User: I want to understand a patch on a cupin type-2 domain-containing protein, and what a small helical binder needs in order to sit on it. Which surface does the binder cover, and what are the starting sequences?
Target: MPALDPTAVPETRGSGYPEPFRSRMGDRLKRRLGEACGLTKFGVNLVTLGSGGQSALRHWHSLEDEFVYVLAGEVVLVSDAGEQTLGAGTCAGYPAGRRDAHHFVNRGTVPAVYLEIGNRIDGDNAFYPDDDLMWCDGGDGAYGAHKDGRRYSD
Starting binder: MSEEEEMLEKLSKMSFEELMKLAEETDDLLILMQILKVVADYKGEDAEKLLDALVKRYAEVTDMNPKFIRKMMKHYLEGYRKRKKAET

A model of the two together, with the target as the first chain:
Amino acid sequence: MPALDPTAVPETRGSGYPEPFRSRMGDRLKRRLGEACGLTKFGVNLVTLGSGGQSALRHWHSLEDEFVYVLAGEVVLVSDAGEQTLGAGTCAGYPAGRRDAHHFVNRGTVPAVYLEIGNRIDGDNAFYPDDDLMWCDGGDGAYGAHKDGRRYSD
Amino acid sequence: MSEEEEMLEKLSKMSFEELMKLAEETDDLLILMQILKVVADYKGEDAEKLLDALVKRYAEVTDMNPKFIRKMMKHYLEGYRKRKKAET
Repeated sequence: MPALDPTAVPETRGSGYPEPFRSRMGDRLKRRLGEACGLTKFGVNLVTLGSGGQSALRHWHSLEDEFVYVLAGEVVLVSDAGEQTLGAGTCAGYPAGRRDAHHFVNRGTVPAVYLEIGNRIDGDNAFYPDDDLMWCDGGDGAYGAHKDGRRYSD
Repeated sequence: MSEEEEMLEKLSKMSFEELMKLAEETDDLLILMQILKVVADYKGEDAEKLLDALVKRYAEVTDMNPKFIRKMMKHYLEGYRKRKKAET
């Protein structure tokens, strides 16, 4: 196959979160590069965060590694240890099982672009220390629920 | 066959006592979740004992509330059972 032009891969807006969390992501656009290349064992996404945009709710994964490489602009990495500003040419990684909940926020006025990579492991759980959210398996796909198990209306 | 599929096959051949011991001792969250898949083939008291061991150990390894872990594992198991049934 010839090389892929990332600009030819459609941008998708929004997230898989139920409300009220979906709206909190703000200006986040994602191009699913791995999917466009037919990859199934790990995800590769090109993410653009506009001013105030967030990568995700602050979270950690039990079984999946996460890796981010910043290509342009700046993001703030918010983790249990505090905050770090990451500029172009820097990276961050979160191995599976590390309970250091994290996410990236663009607190500047310039768009930030980063490459987001993570593997795909059946049985992975994402944990959200700041939010009343858990993922449940409905048999035909995952859905978001309150931590008491009650499904969000989405 | 993937590594996960090979591991699941090995776990499916273990005795209840062997599974209980592994569930109680491992620090490997993947192993715990793979044993949870095997629980789908158990019923009654043995299923509950395995689930109890998995919940306790997962909560210990992650330093999380066992009540939350139990809810999470029960939801996963329910979904897993539905997916297995649909495959037949």

Expert: The binder covers a mixed patch of strands and loops. The apolar part comes from the target's W60, F127 and M134, with L63 and C136 nearby. Around it lie polar and charged residues: R99, D122, N125, D137, K147 and D148. The binder is an 88-residue helical minibinder. Its helix 3 places L29, L30 and M33 on the target's S62, L63 and G123, while K37 forms a salt bridge with D122. From helix 4, Y58 and T62 reach S62, F127 and W60. In the loop that follows, D63 pairs with R99 and M64 lies against W60 and F127. Helix 5 contributes the most: F68, K71, M72, H75, Y76, K82 and R83 all touch the target. The structures and binding effects discussed here are computed predictions, not experimental findings.

User: Let's begin in the middle of helix 5. M72 lies on the target's N125 and F127. What does M72R do?

Expert: M72R is predicted to be deleterious. The contacts alone don't show why, because R72 still lies against N125 and F127, adds M134, and hydrogen-bonds to both N125 and the backbone of A126. A likely reason is that a charged side chain is costly to place against F127 and M134, and the new hydrogen bonds don't make up for it. The starting design remains the current lead, with M72 in place.

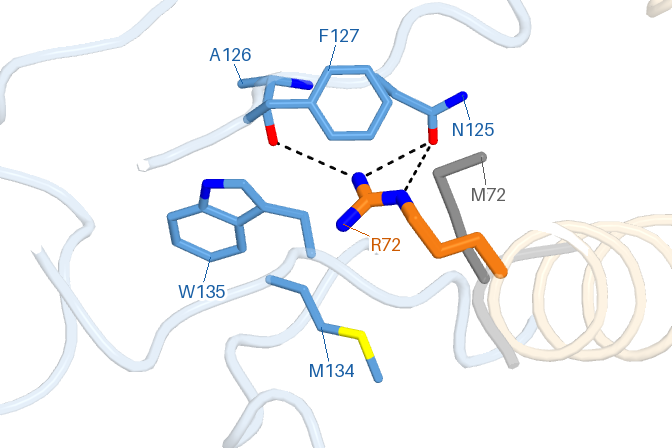
Close-up of M72R, with the old side chain in gray, the new one in orange, and the target's N125, A126, F127, M134 and W135 in blue. Throughout, dashed lines are the polar contacts of just the one model drawn; a bond that most other predictions lack is treated as absent in the text.

User: One position earlier, K71 touches M134 and D148, and its side chain hydrogen-bonds to the backbone of D148. What about K71V, which gives up that hydrogen bond?

Expert: K71V is predicted to be beneficial, and it is carried forward into the new current lead. V71 keeps the contacts with the target's M134 and D148 but can't make the hydrogen bond. The gain suggests that this bond was worth little here, and that a compact apolar side chain suits the ground beside M134 better than a long charged one.

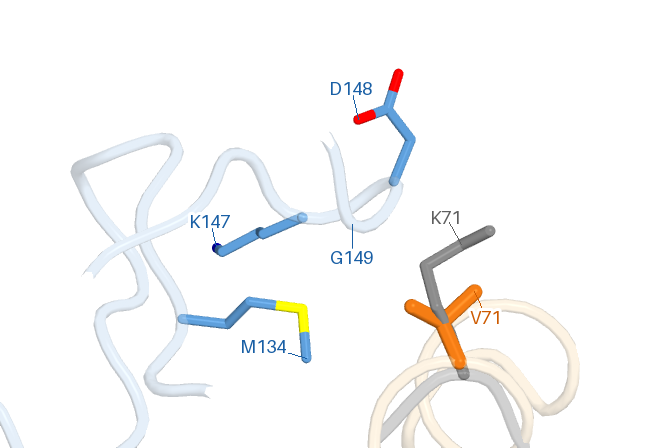
Close-up of K71V, with the target's M134, K147, D148 and G149.

User: F68 is on the same helix, against the target's F127, M134 and K147. Does F68Q change the picture?

Expert: The model sees F68Q as roughly neutral, so the current lead keeps F68. Q68 touches only K147, and the neighbouring M72 also loses its contacts with N125 and F127. Losing that much contact without a clear penalty hints that the phenylalanine was contributing less than its contact list implies. The contacts don't say what offsets the loss.

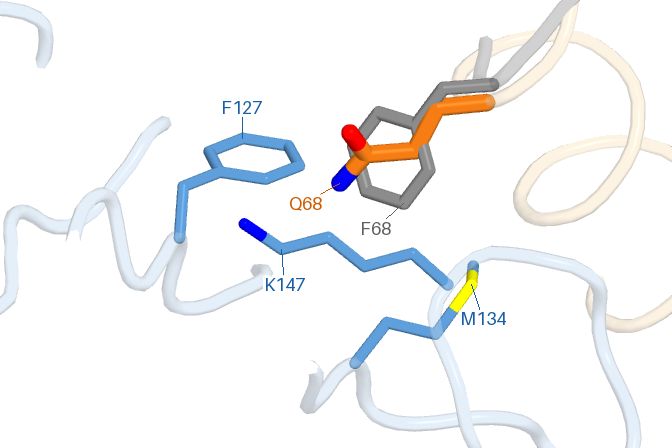
Close-up of F68Q, with the target's F127, M134 and K147.

User: Now the far end of helix 5. R83 makes salt bridges with the target's D122 and D137 and also touches G139. What happens with R83V?

Expert: The modelled interaction gets weaker with R83V, and the substitution is dropped. V83 still touches G139, but both salt bridges are gone. Contacts also disappear elsewhere: V71 with D148, M72 with F127, and Y76 with G123. The simplest inference is that an uncharged side chain can't replace a positive one facing two acidic residues.

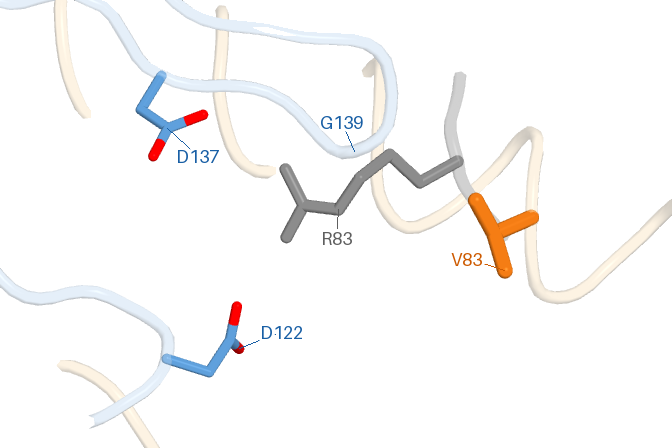
Close-up of R83V, with the target's D122, D137 and G139.

User: Would a larger, aromatic residue there behave differently? Consider R83Y.

Expert: R83Y is also predicted to be deleterious, and R83 stays. Y83 has no steady contact with the target at all. H75 picks up some of the slack, touching D137 and Y143 and hydrogen-bonding to the backbone of G138, but F68 loses F127 and V71 loses both M134 and D148. As with valine, the missing positive charge is the likely problem, since tyrosine's size and hydroxyl don't restore the pairing with D122 and D137.

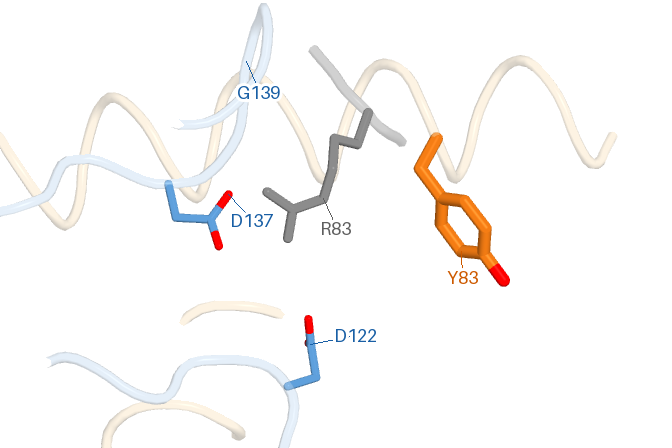
Close-up of R83Y, with the target's D122, D137 and G139.

User: Let's move to helix 4. In the current lead Y58 lies against the target's F127. Y58F removes only the hydroxyl. What follows?

Expert: Y58F is expected to be deleterious, so the tyrosine is kept. The contacts explain little of this: F58 still lies on F127, and M33 even gains a contact with L63. The starting design had a hydrogen bond from Y58 to S62, but it is already absent from the current lead, so its loss can't be blamed here. With only the hydroxyl removed, one may infer that this polar group helps near S62 and N125 in a way the listed contacts miss.

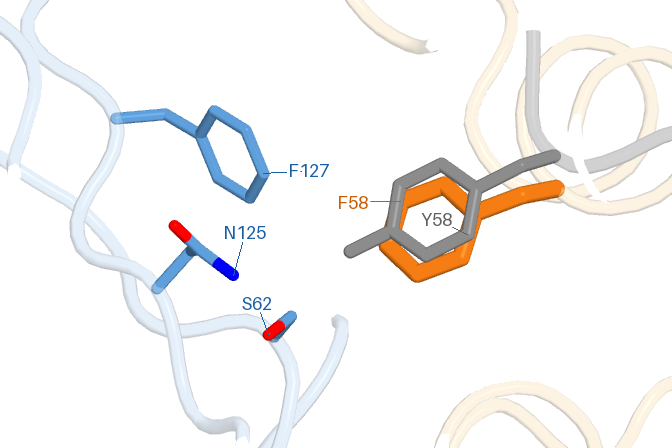
Close-up of Y58F, with the target's S62, N125 and F127.

User: On helix 3, L29 touches the target's S62, and W60 is close by. L29F offers a bigger apolar surface. How does that mutant do?

Expert: It does worse in the predictions, and L29 is retained. F29 itself makes more contacts, reaching W60, S62 and G97. Y76 and K82 gain contacts too, with D122 and the backbone of G138. Against that, M64 comes off W60, and F68 gives up F127 and M134 for D148. The larger ring may be displacing its neighbours from the apolar patch, so that its own gain is paid for elsewhere.

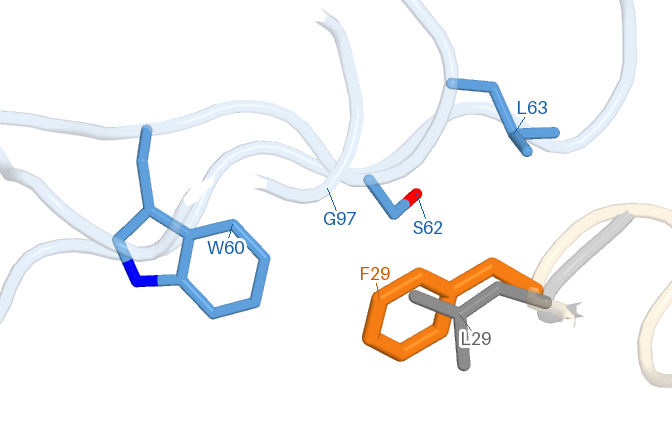
Close-up of L29F, with the target's W60, S62, L63 and G97.

User: M64, in the loop between helices 4 and 5, lies on both W60 and F127. What if it becomes charged, as in M64R?

Expert: This substitution is predicted to be strongly deleterious, and the current lead keeps M64. R64 holds on to F127 but loses W60. Nearby, M72 loses F127 and R83 loses G139, while Y76 gains D122. A positive charge is probably a poor match for a spot between two aromatic side chains that methionine fills with flexible, apolar bulk.

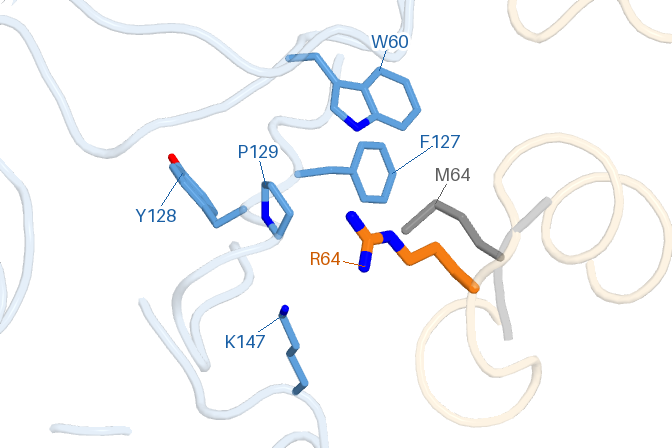
Close-up of M64R, with the target's W60, F127, Y128, P129 and K147.

User: Next, the edge of the interface. E4 on helix 1 sits near the target's I121 with hardly any contact. What does E4I do?

Expert: The modelled interaction gets stronger with E4I, which joins K71V in the current lead. I4 now rests firmly against I121, and matching one apolar side chain with another is the natural explanation. The binder also shifts on the target, so the gain may not belong to that contact alone. In the new pose Y58 hydrogen-bonds to N125, M64 trades W60 for M134, and V71 trades M134 for G149. F68 leaves F127 and now touches M134, C136 and G149.

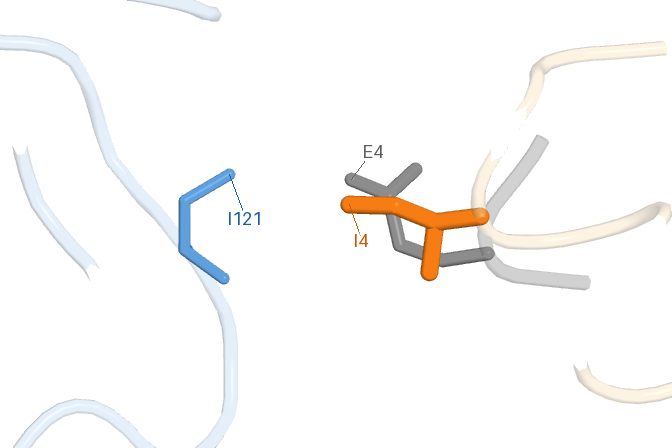
Close-up of E4I, with the target's I121.

User: With the pose shifted, F68 is worth another look. Does a smaller apolar residue, F68L, suit it?

Expert: F68L is predicted to be deleterious, and F68 stays for now. L68 touches M134 and K147 but gives up C136 and G149. Around it, Y58 swaps its hydrogen bond with N125 for one with S62, M64 loses M134, V71 moves from G149 to M134, and H75 gains C136. Leucine is smaller than phenylalanine and seems to fill this spot less well, though with so many contacts changing that is a tentative reading.

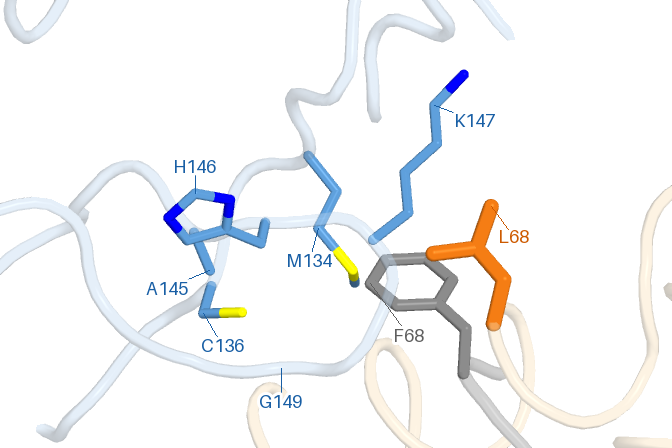
Close-up of F68L, with the target's M134, C136, A145, H146, K147 and G149.

User: And F68K, which puts a positive charge at the same place?

Expert: F68K is strongly deleterious in the predictions, and it is not carried forward. K68 loses M134, C136 and G149, and its only contact is with the target's K147. Two positive charges side by side should repel, which is the likeliest reason for so large a drop. The surroundings change much as they do with leucine: Y58 loses N125, M64 loses M134, and V71 goes from G149 to M134.

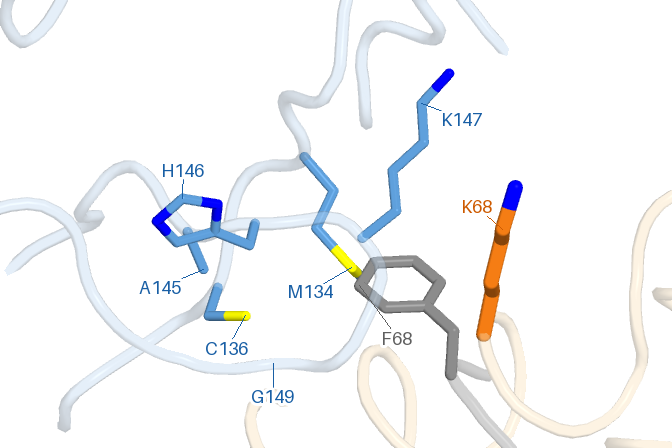
Close-up of F68K, with the target's M134, C136, A145, H146, K147 and G149.

User: Further along helix 5, G79 passes close to the target's G138, G139 and D140 with little real contact. G79A adds a single methyl group. Does it matter?

Expert: It does in the model: G79A is predicted to be deleterious, and the glycine remains. A79 gains a contact with D137, and H75 gains C136, yet Y58 loses its hydrogen bond to N125, M64 loses M134 and V71 loses G149. Even a methyl group may be too much where the helix runs this close to the loop, though the contacts don't prove it.

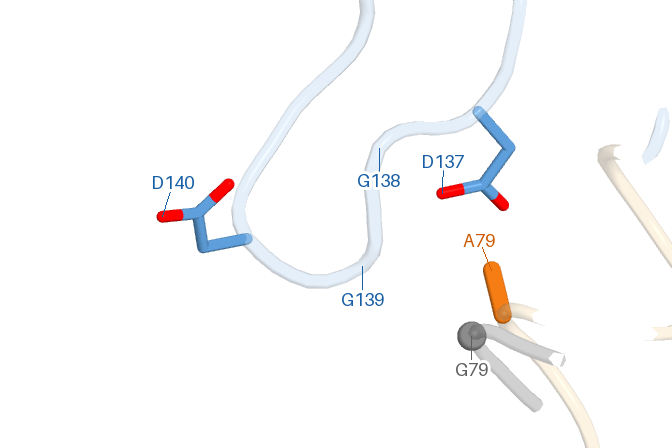
Close-up of G79A, with the target's D137, G138, G139 and D140.

User: Back to M72, which in the current lead touches N125 and C136. Arginine was one alternative, but M72L stays apolar. How does it fare?

Expert: M72L is predicted to weaken the interaction, so M72 is kept. On paper the local contacts look good, since L72 reaches N125, F127 and M134. But the pose shifts again: Y58 loses N125, M64 loses M134, and V71 exchanges G149 for M134 and D148. Leucine is about as apolar as methionine but branched and less flexible, so shape rather than polarity may be what counts here.

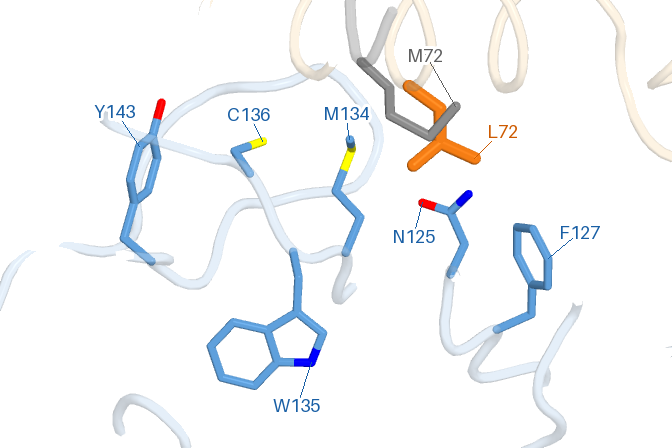
Close-up of M72L, with the target's N125, F127, M134, W135, C136 and Y143.

User: One more idea at position 68. F68G takes the side chain away entirely, in the middle of a helix. What is the result?

Expert: F68G is predicted to be beneficial, and it enters the current lead beside K71V and E4I. The contacts don't readily explain it. G68 only skims the target's M134, K147, D148 and G149, and hydrogen bonds from Y58 to N125 and from H75 to Y143 are lost, along with Y76's contact with D137. In return L29 reaches W60, T62 reaches F127 and M64 reaches K147. One inference is that clearing the bulky ring lets neighbouring residues settle closer. Glycine usually makes a helix less stable, a cost to keep in mind.

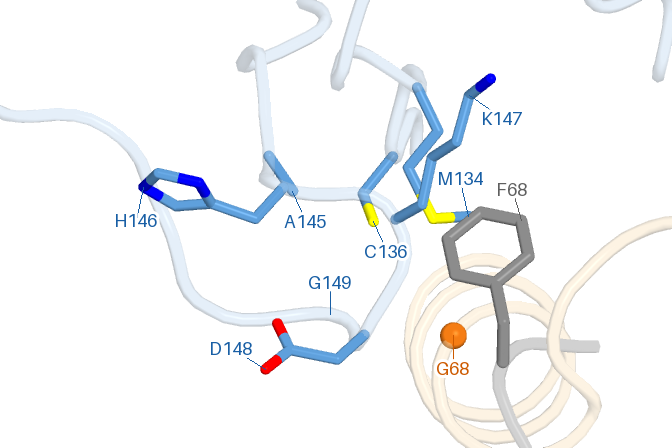
Close-up of F68G, with the target's M134, C136, A145, H146, K147, D148 and G149.

User: That leaves D63, in the loop near the target's R99. What does D63G do?

Expert: D63G comes out neutral, and D63 is kept. The starting design had a salt bridge between D63 and R99, but in the current lead D63 is only close to R99, and G63 is no different. The one listed change is that M64 loses M134. With no firm charge pairing left to break, a flat result is reasonable.

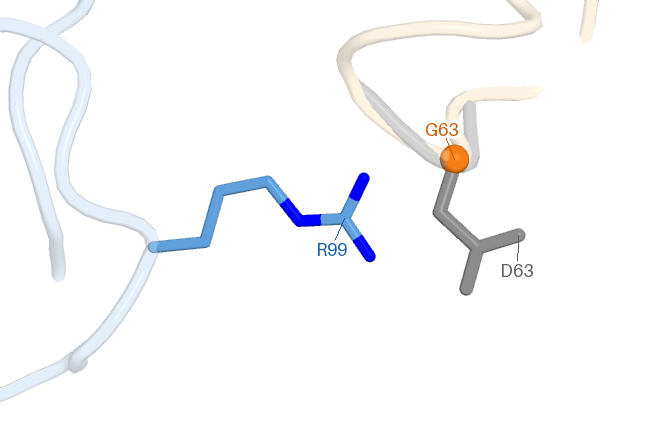
Close-up of D63G, with the target's R99.

User: So which design comes out best, and how does its interface look?

Expert: The best is the starting design with E4I/F68G/K71V, and its predicted binding is much stronger than at the start. In the model, I4 rests on the target's I121 and L29 on W60 and S62. Y58 and T62 meet F127, M64 spans F127, M134 and K147, and V71 sits on G149. M72 covers M134 and C136, K37 keeps its salt bridge with D122, and R83 now hydrogen-bonds to the backbone of G138.
Final binder: MSEIEEMLEKLSKMSFEELMKLAEETDDLLILMQILKVVADYKGEDAEKLLDALVKRYAEVTDMNPKGIRVMMKHYLEGYRKRKKAET

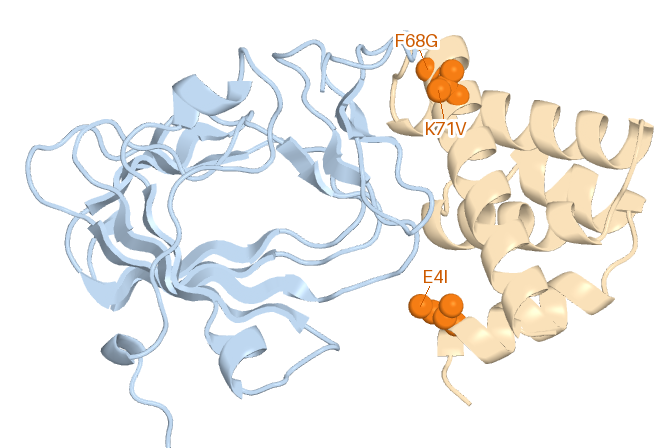
The whole final complex, with the target in pale blue, the binder in pale orange, and the side chains that differ from the start as orange spheres.

User: What, then, does this target want from a binder?

Expert: The predictions favor apolar, well-fitted side chains over the patch formed by W60, F127 and M134. Methionine is preferred at 64 and 72: arginine is unfavorable at both, especially at 64, and leucine doesn't replace methionine at 72. Leucine is preferred to phenylalanine at 29, so more bulk isn't automatically better. Y58 should keep its hydroxyl, even though the contacts don't show why.

At the edges, small apolar changes help: isoleucine at 4 against I121, and valine at 71 in place of lysine. Near the acidic D122 and D137, position 83 wants arginine, as neither valine nor tyrosine substitutes for it. Close to the glycine-containing loop at G138 and G139, G79 is best left bare.

Position 68 calls for the most caution. Glycine is favored, leucine is unfavorable, and lysine beside K147 is the one to avoid most. Glutamine looked neutral, but in an earlier lead and a different pose. D63 seems free to vary. K37, H75 and Y76 also touch the target in the final model, but no substitution tests them here, so their importance remains open.